# An antibody Fv against a RelE family toxin

The target is a type II toxin-antitoxin system RelE family toxin from Abiotrophia.

Target sequence: MRQIQYSKDAFKFLKKQSKQDSARIISAIERKLPDEDDGPLIGHPPFRKLRVGNFRVIYVNNDVIEIVNIGNRGEIYRRIP

Starting Fv, numbered sequentially along each chain: VH: EVQLVESGGGLVQPKGSLKLSCAASGFNFDGNAMNWVRQAPGKGLEWVARIIGGEPDAVTYYADSVKDRFTISRDDSQSMLYLQMNNLKTEDTAMYYCVRSQFDYWGQGTSVTVSS VL: DIQMTQSPASLSASVGETVTITCRASGNIENALAWFQQKQGKSPQLLVYNANRLEDGVPSRFSGSGSGTQYSLKINSLQPEDFGSYYCQHNAASGTTFGGGTKLEIK

The two are predicted to dock like this:
Amino acid sequence: MRQIQYSKDAFKFLKKQSKQDSARIISAIERKLPDEDDGPLIGHPPFRKLRVGNFRVIYVNNDVIEIVNIGNRGEIYRRIP
Amino acid sequence: EVQLVESGGGLVQPKGSLKLSCAASGFNFDGNAMNWVRQAPGKGLEWVARIIGGEPDAVTYYADSVKDRFTISRDDSQSMLYLQMNNLKTEDTAMYYCVRSQFDYWGQGTSVTVSS
Amino acid sequence: DIQMTQSPASLSASVGETVTITCRASGNIENALAWFQQKQGKSPQLLVYNANRLEDGVPSRFSGSGSGTQYSLKINSLQPEDFGSYYCQHNAASGTTFGGGTKLEIK
Repeated sequence: MRQIQYSKDAFKFLKKQSKQDSARIISAIERKLPDEDDGPLIGHPPFRKLRVGNFRVIYVNNDVIEIVNIGNRGEIYRRIP
Repeated sequence: EVQLVESGGGLVQPKGSLKLSCAASGFNFDGNAMNWVRQAPGKGLEWVARIIGGEPDAVTYYADSVKDRFTISRDDSQSMLYLQMNNLKTEDTAMYYCVRSQFDYWGQGTSVTVSS
Repeated sequence: DIQMTQSPASLSASVGETVTITCRASGNIENALAWFQQKQGKSPQLLVYNANRLEDGVPSRFSGSGSGTQYSLKINSLQPEDFGSYYCQHNAASGTTFGGGTKLEIK
């Protein structure tokens, strides 16, 4: 099984959400990544995305699954390092 | 070479307190969510608590059976996971396992006995 | 909240037999199900995750299947090292639920 690692920015975003929304995002990450993602983040290799309702997860598929950032779908490009 | 080593178990009286520790090594601890799972003697597995992130941004979840009595915490600088157990009951008697978020690595456990 | 019902509670079998352990969820868990093996006096070990994905290093005689609310672990051609306890698990970030367990004993 591939290890999942969260960035500090990802944890900060999760803390701002309700516990229910945080759980929904985390459960989707753990169940779906990397096999059931929503493809590459266009124009931003090597980043890939996962949609969770109105949330977007940006990650890199390396030896570990690195969760780089999480945001609302209208904001996600401003949250790319 | 992932290692999770629990400590701090022992014999404690009902309504007492105990703090468990888990030393982690061989992986990026501060990027991982962590869990405690327990097993009463001769019984099945019961998830206890989960921590995601570190202070001040930690998100925590608890089983109903331990909510408001147990507190999960971590020290990322020392790669340590903790479980503060307060107002202990005899039904809290179990082997307590430190487990990383994907449940792919479990510690050897530390034994807690709550008995008068 | 999701409840997990695992059956049978105990099972006797001989080396070389094929056995199946089942797990039923109280609601659709969308393949968020894992299987664990626990040998006497040892920590649990992950066998299968996401219902049908075999963990690295687990022998191919183990397989998981199912969807929705019904899931199974199959062990083909039992070996002496396969005897022990087995648990299913529904994992959600807000909480994790284990099945009651199945003790697999040598006949």

All structures and binding outcomes here are computed predictions, not measurements.

## Round 1: VL Ser94 to Met

Changing VL Ser94 to Met in CDR-L3 did essentially nothing to predicted binding relative to the reference, the best design so far. Serine had grazed the target's helical Ala23, while methionine lay against both Ala23 and Gln20. The extra contact apparently added little, and the starting design remained the reference.

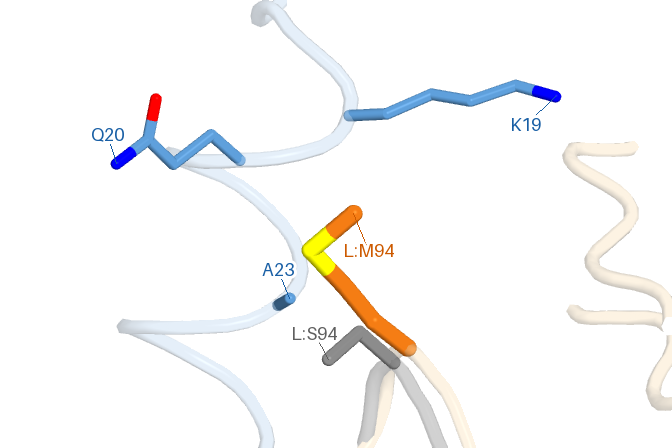
VL Ser94 to Met near target Lys19, Gln20 and Ala23, with the old side chain gray, the new one orange and target residues blue. Dashes in these pictures mark polar contacts in a single prediction; the description keeps to bonds found in a majority of the models.

## Round 2: VH Asn28 to Arg, VL Glu30 to His

The combined effect of VH Asn28 to Arg (CDR-H1) and VL Glu30 to His (CDR-L1) on predicted binding was neutral. Arginine preserved asparagine's packing and hydrogen bond with target Gln5. Histidine still rested against target Arg31 but lacked glutamate's salt bridge, while VH Asp57 gained contact with target Phe11. Neither change was kept.

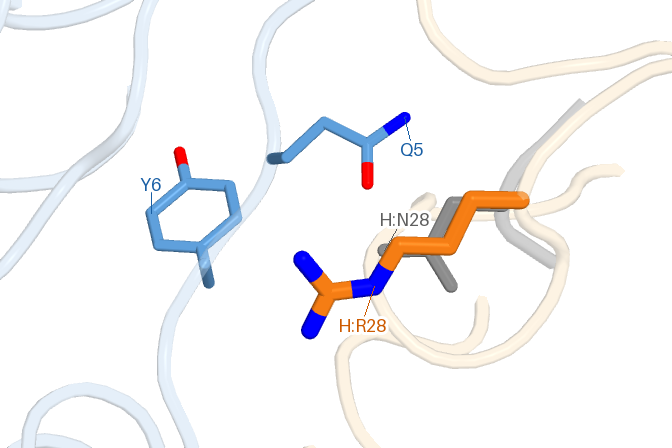
VH Asn28 to Arg beside target Gln5 and Tyr6.

## Round 3: VH Gly53 to Phe

VH Gly53 to Phe, in CDR-H2, produced far weaker predicted binding and was rejected. Glycine had only brushed target Phe11, and the variant could not be placed reliably on the target. An aromatic ring may have crowded the helix, or the loop may have needed glycine's backbone freedom.

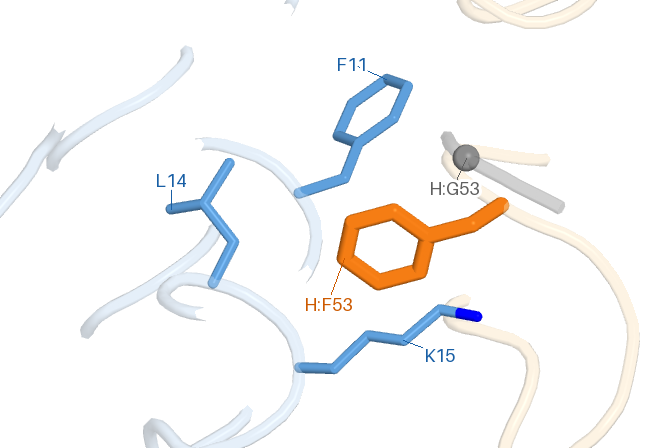
VH Gly53 to Phe with target Phe11, Leu14 and Lys15.

## Round 4: VH Gly53 to Ile, VH Val59 to Met

Together, VH Gly53 to Ile and VH Val59 to Met made the binder inferior to the reference in predicted binding. Isoleucine packed against target Phe11 and Lys15, and methionine reached target Leu14 and Ser22 where valine had touched Lys15.

VH Pro56 gained a backbone hydrogen bond to target Lys15, but VH Ala58 lost its own, and VH Asp57 left target Lys12 and Lys15. Added bulk seemed to displace CDR-H2, though neither change could be blamed alone. Both were dropped.

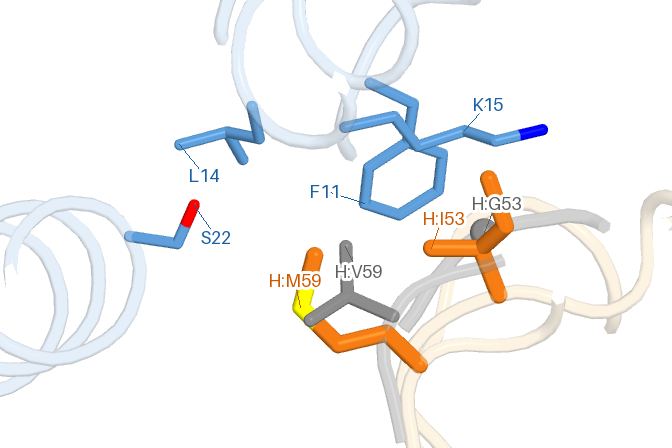
VH Gly53 to Ile and VH Val59 to Met with target Phe11, Leu14, Lys15 and Ser22.

## Round 5: VL Asn91 to Gly

Computationally, the binder carrying VL Asn91 to Gly in CDR-L3 bound comparably to the reference. Asparagine had made only glancing contact with target Glu30, so presumably little was lost when glycine made no lasting contact. The reference stood.

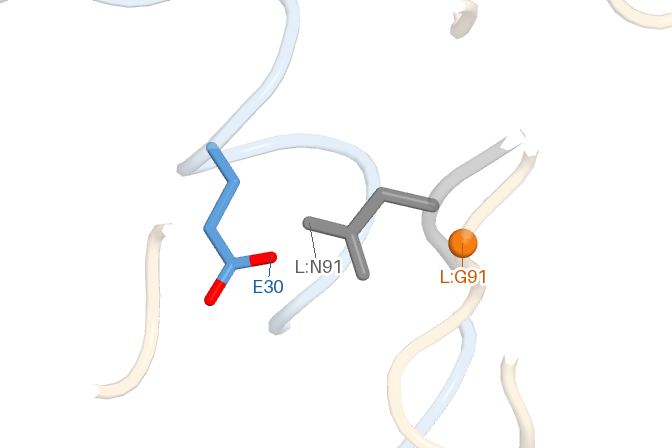
VL Asn91 to Gly near target Glu30.

## Round 6: VH Pro56 to Ser

With VH Pro56 to Ser in CDR-H2, the complex was predicted to be more stable, and this became the reference. Both residues merely skimmed target Lys15. VH Asp57 lost its packing with target Lys12 and Lys15, and VH Arg100 its hydrogen bond to target Gln3. The contacts did not explain the gain, though removing proline's ring may have relaxed the loop.

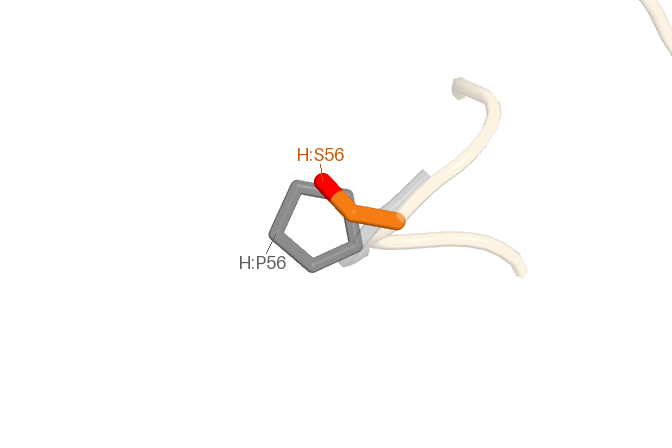
VH Pro56 to Ser, with no target residue close enough to be drawn.

## Round 7: VH Arg50 to Leu

The VH Arg50 to Leu variant, in CDR-H2, reduced predicted binding and was discarded. Neither side chain contacted the target consistently, although VL Glu30 stopped packing against target Arg31. The cause was unclear, but arginine may have supported neighboring loops or offered a favorable charge near target Glu30.

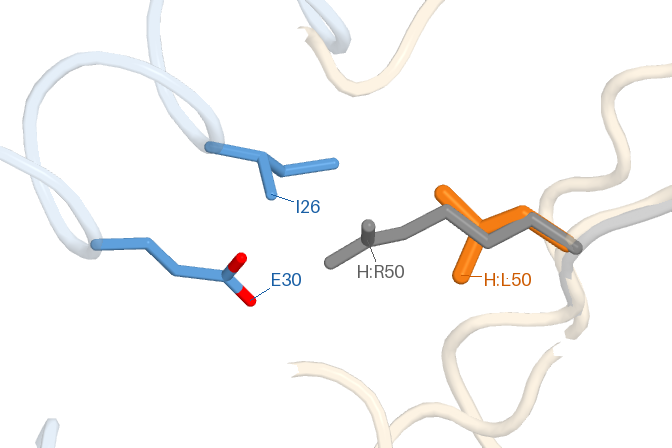
VH Arg50 to Leu with target Ile26 and Glu30.

## Round 8: VL Glu30 to Ser

The effect of VL Glu30 to Ser on predicted binding was detrimental. Glutamate had packed and formed a salt bridge with target Arg31, which the short, neutral serine scarcely reached. VH Arg100 regained its hydrogen bond to target Gln3. Since histidine had been tolerated in round 2, losing the hold on Arg31 probably mattered more than losing charge alone. Glutamate stayed.

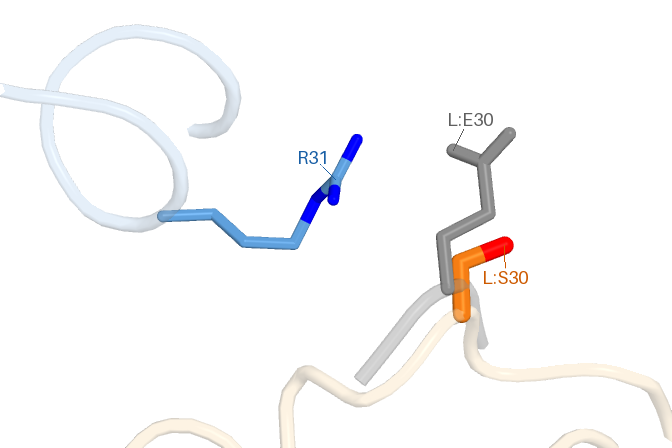
VL Glu30 to Ser beside target Arg31.

## Round 9: VH Gln102 to Arg

VH Gln102 to Arg, in CDR-H3, produced tighter predicted binding and was carried forward. Like glutamine, arginine packed against target Met1 and Ile4, but it also hydrogen-bonded to the backbone of target Arg2 and Glu30. Its long stem and hydrogen-donating tip plausibly suited a site combining nonpolar side chains with backbone carbonyls.

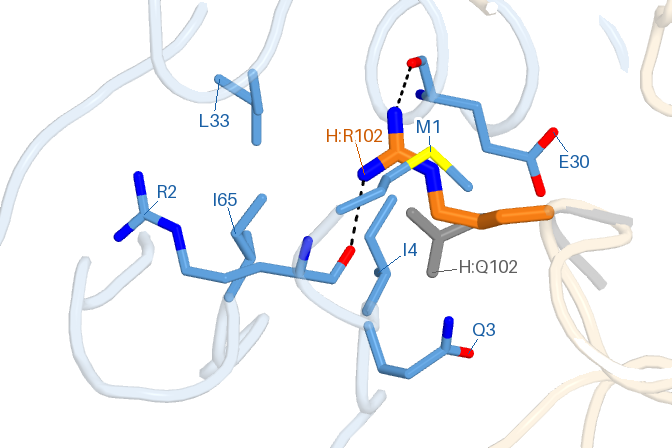
VH Gln102 to Arg among target Met1, Arg2, Ile4 and Glu30.

## Round 10: VL Ser94 to Tyr

VL Ser94 to Tyr left the binder inferior to the reference in predicted binding, and was not kept. Tyrosine pressed against target Ala23, which serine had only grazed, so the contacts offered no clear explanation. A rigid ring may have been harder to accommodate than the flexible methionine of round 1.

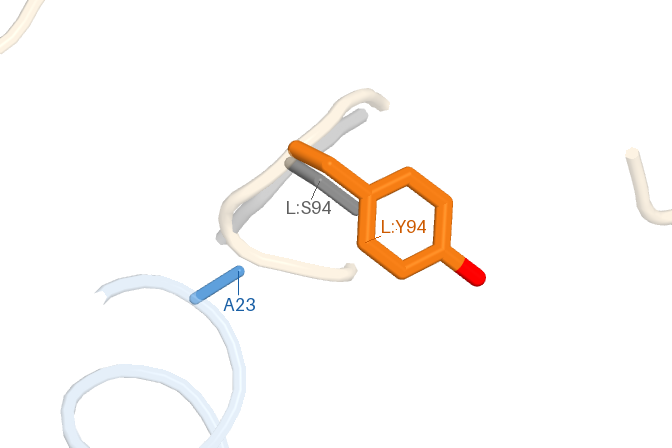
VL Ser94 to Tyr beside target Ala23.

## Round 11: VL Glu30 to Gly

Computationally, the binder carrying VL Glu30 to Gly bound about as well as the reference, which was retained. The salt bridge with target Arg31 gave way to a hydrogen bond from the binder's backbone. Glycine's flexibility perhaps allowed a substitute contact that serine had not achieved.

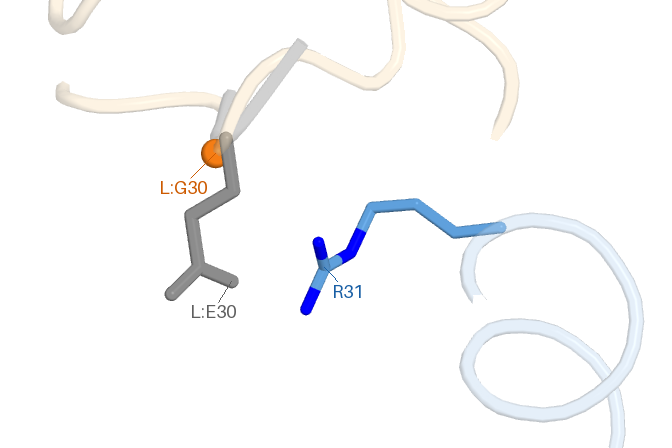
VL Glu30 to Gly beside target Arg31.

## Round 12: VL Tyr49 to Phe

With the framework change VL Tyr49 to Phe, the complex was predicted to be as stable as before. Either ring lay against target Met1, suggesting that the hydroxyl contributed little to this nonpolar contact. Tyrosine remained.

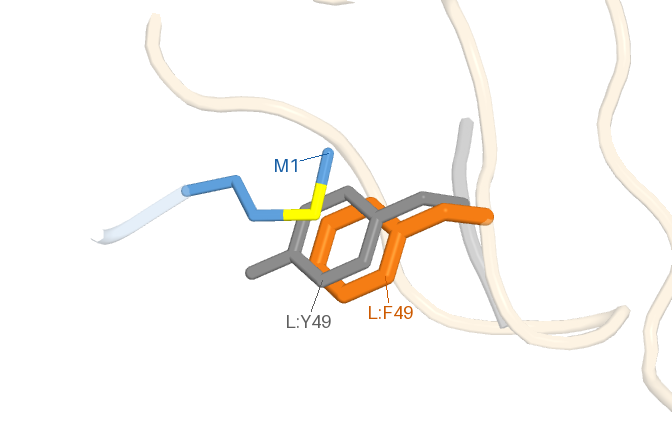
VL Tyr49 to Phe beside target Met1.

## Round 13: VH Val59 to Ala, VL Asn91 to Arg

The variant combining VH Val59 to Ala and VL Asn91 to Arg reduced predicted binding. Alanine gave up valine's packing with target Leu14 and Lys15, and VH Ala58 lost its backbone hydrogen bond to Lys15. In this reference VL Asn91 hydrogen-bonded to target Glu30, whereas arginine only brushed target Met1. Either change could have been responsible, and both were rejected.

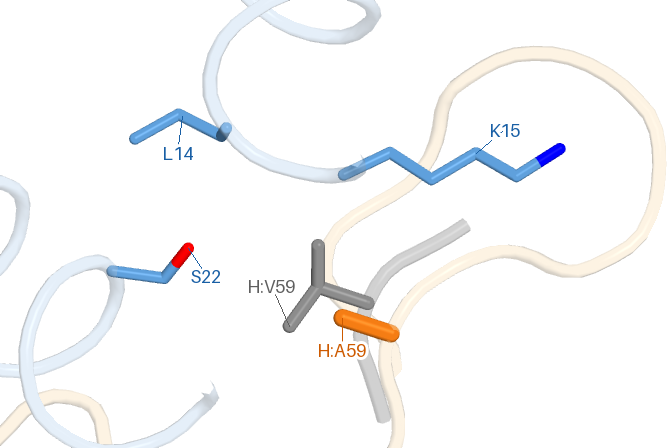
VH Val59 to Ala with target Leu14, Lys15 and Ser22.

## Round 14: VH Asn28 to Ser

The effect of VH Asn28 to Ser on predicted binding was neutral, and it was not adopted. Serine lost asparagine's packing against Gln5 on the target's strand but kept the hydrogen bond. As arginine had also kept it, hydrogen bonding seemed to matter more here than size.

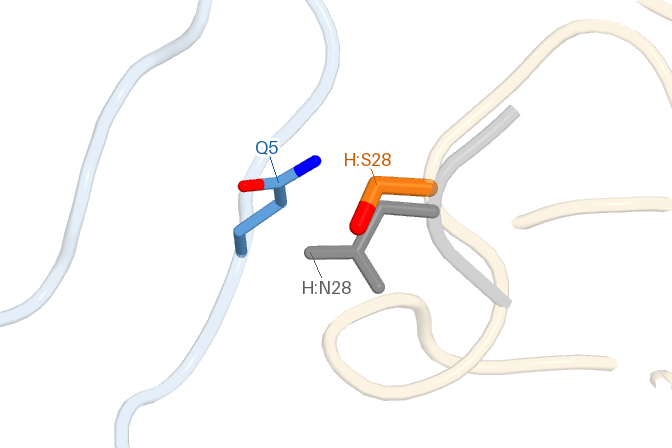
VH Asn28 to Ser beside target Gln5.

## Round 15: VH Asn32 to Tyr, VH Asp57 to Arg

VH Asn32 to Tyr (CDR-H1) with VH Asp57 to Arg (CDR-H2) produced far weaker predicted binding, and both were discarded. Asparagine had lightly touched target Gln3, Ile4 and Gln5. Tyrosine packed against Gln3 and Gln5, while VH Asn28 lost its hydrogen bond to Gln5. Aspartate had skimmed target Phe11, Lys12 and Lys15, and arginine skimmed only Lys15. Crowding at the strand, repulsion from the lysines, or both may have been at work.

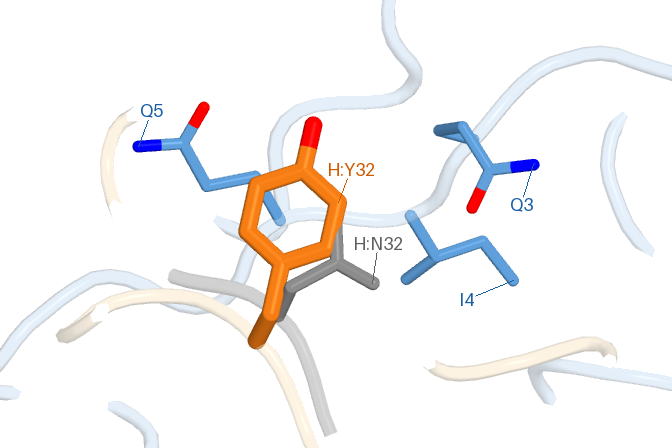
VH Asn32 to Tyr with target Gln3, Ile4 and Gln5.

## Round 16: VL Arg53 to Asn

VL Arg53 to Asn, in CDR-L2, left the binder on par with the reference in predicted binding. Arginine's salt bridge with Asp35 in a target loop disappeared, and nothing replaced it. Such pairs often contribute little when water competes for them, as may have happened here. Arginine stayed.

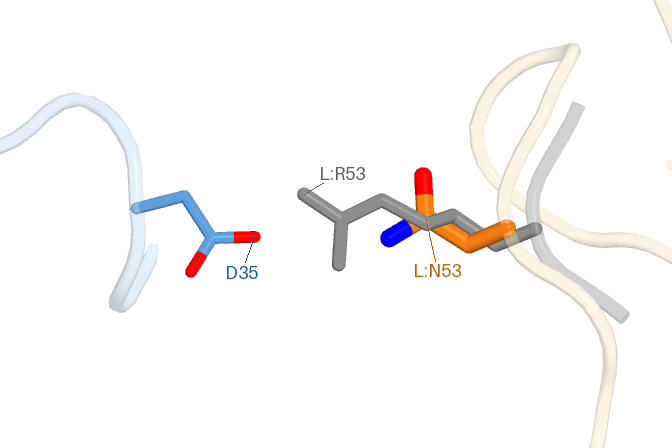
VL Arg53 to Asn near target Asp35.

## Round 17: VH Ile52 to Leu, VL Ala93 to Asn

Computationally, the binder carrying VH Ile52 to Leu (CDR-H2) and VL Ala93 to Asn (CDR-L3) bound far more favorably than the reference, and replaced it. Leucine kept isoleucine's hydrophobic contact with target Phe11 and Ile26. Asparagine still packed against target Ala23 and Ile26, but exchanged alanine's backbone hydrogen bond with target Ser27 for hydrogen bonds to Ser27 and Glu30.

Elsewhere, VH Arg102 settled against target Glu30, and VL Leu46 and Asp56 engaged target Met1. Hydrogen bonds from VH Ala58 to target Lys15 and from VH Tyr61 to target Ala23 were lost, as was the packing of VH Arg100 against target Gln3. The amide plausibly suited this partly polar helix face, but neither change was tested alone.

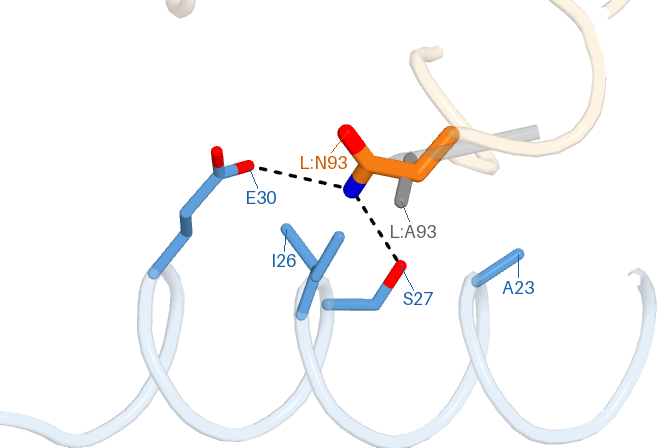
VL Ala93 to Asn with target Ala23, Ile26, Ser27 and Glu30.

## The best design

The best design combined VH Leu52, Ser56 and Arg102 with VL Asn93. It had a confidently modelled interface and was predicted to bind far better than the starting Fv.

Final sequence: VH: EVQLVESGGGLVQPKGSLKLSCAASGFNFDGNAMNWVRQAPGKGLEWVARILGGESDAVTYYADSVKDRFTISRDDSQSMLYLQMNNLKTEDTAMYYCVRSRFDYWGQGTSVTVSS VL: DIQMTQSPASLSASVGETVTITCRASGNIENALAWFQQKQGKSPQLLVYNANRLEDGVPSRFSGSGSGTQYSLKINSLQPEDFGSYYCQHNANSGTTFGGGTKLEIK

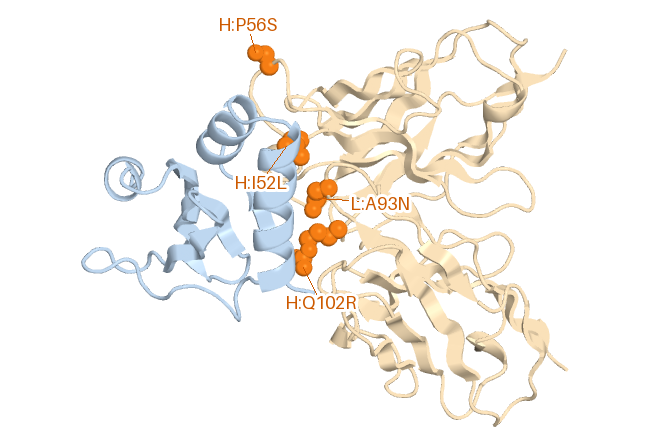
The final complex, with the target pale blue, the binder pale orange and side chains that differ from the start as orange spheres.

## What this target wants

At the target's N-terminus, the predictions favored arginine at VH 102, spanning target Met1, Ile4 and Glu30, with an aromatic ring at VL 49 against Met1. Along the strand, VH Gly31 paired with the backbone of target Tyr6, and VH 28 accepted different hydrogen-bonding side chains beside target Gln5.

On the helical face, they favored VH Leu52 against target Phe11 and Ile26, together with VL Asn93 bonding to target Ser27 and Glu30. VH Arg50 was worth keeping and finally formed a salt bridge with target Glu30. CDR-H2 fared best with Gly53, Ser56 and Val59, while VH Thr60 and Tyr61 held target Lys19. VL 30 seemed to need some hold on target Arg31, whereas the salt bridge from VL Arg53 was dispensable.

The predictions disfavored bulk at VH 53, leucine at VH 50, serine at VL 30 and tyrosine at VL 94. They also disfavored VH Tyr32 combined with VH Arg57, and VH Ala59 combined with VL Arg91. Extra packing alone did not reliably improve predicted binding.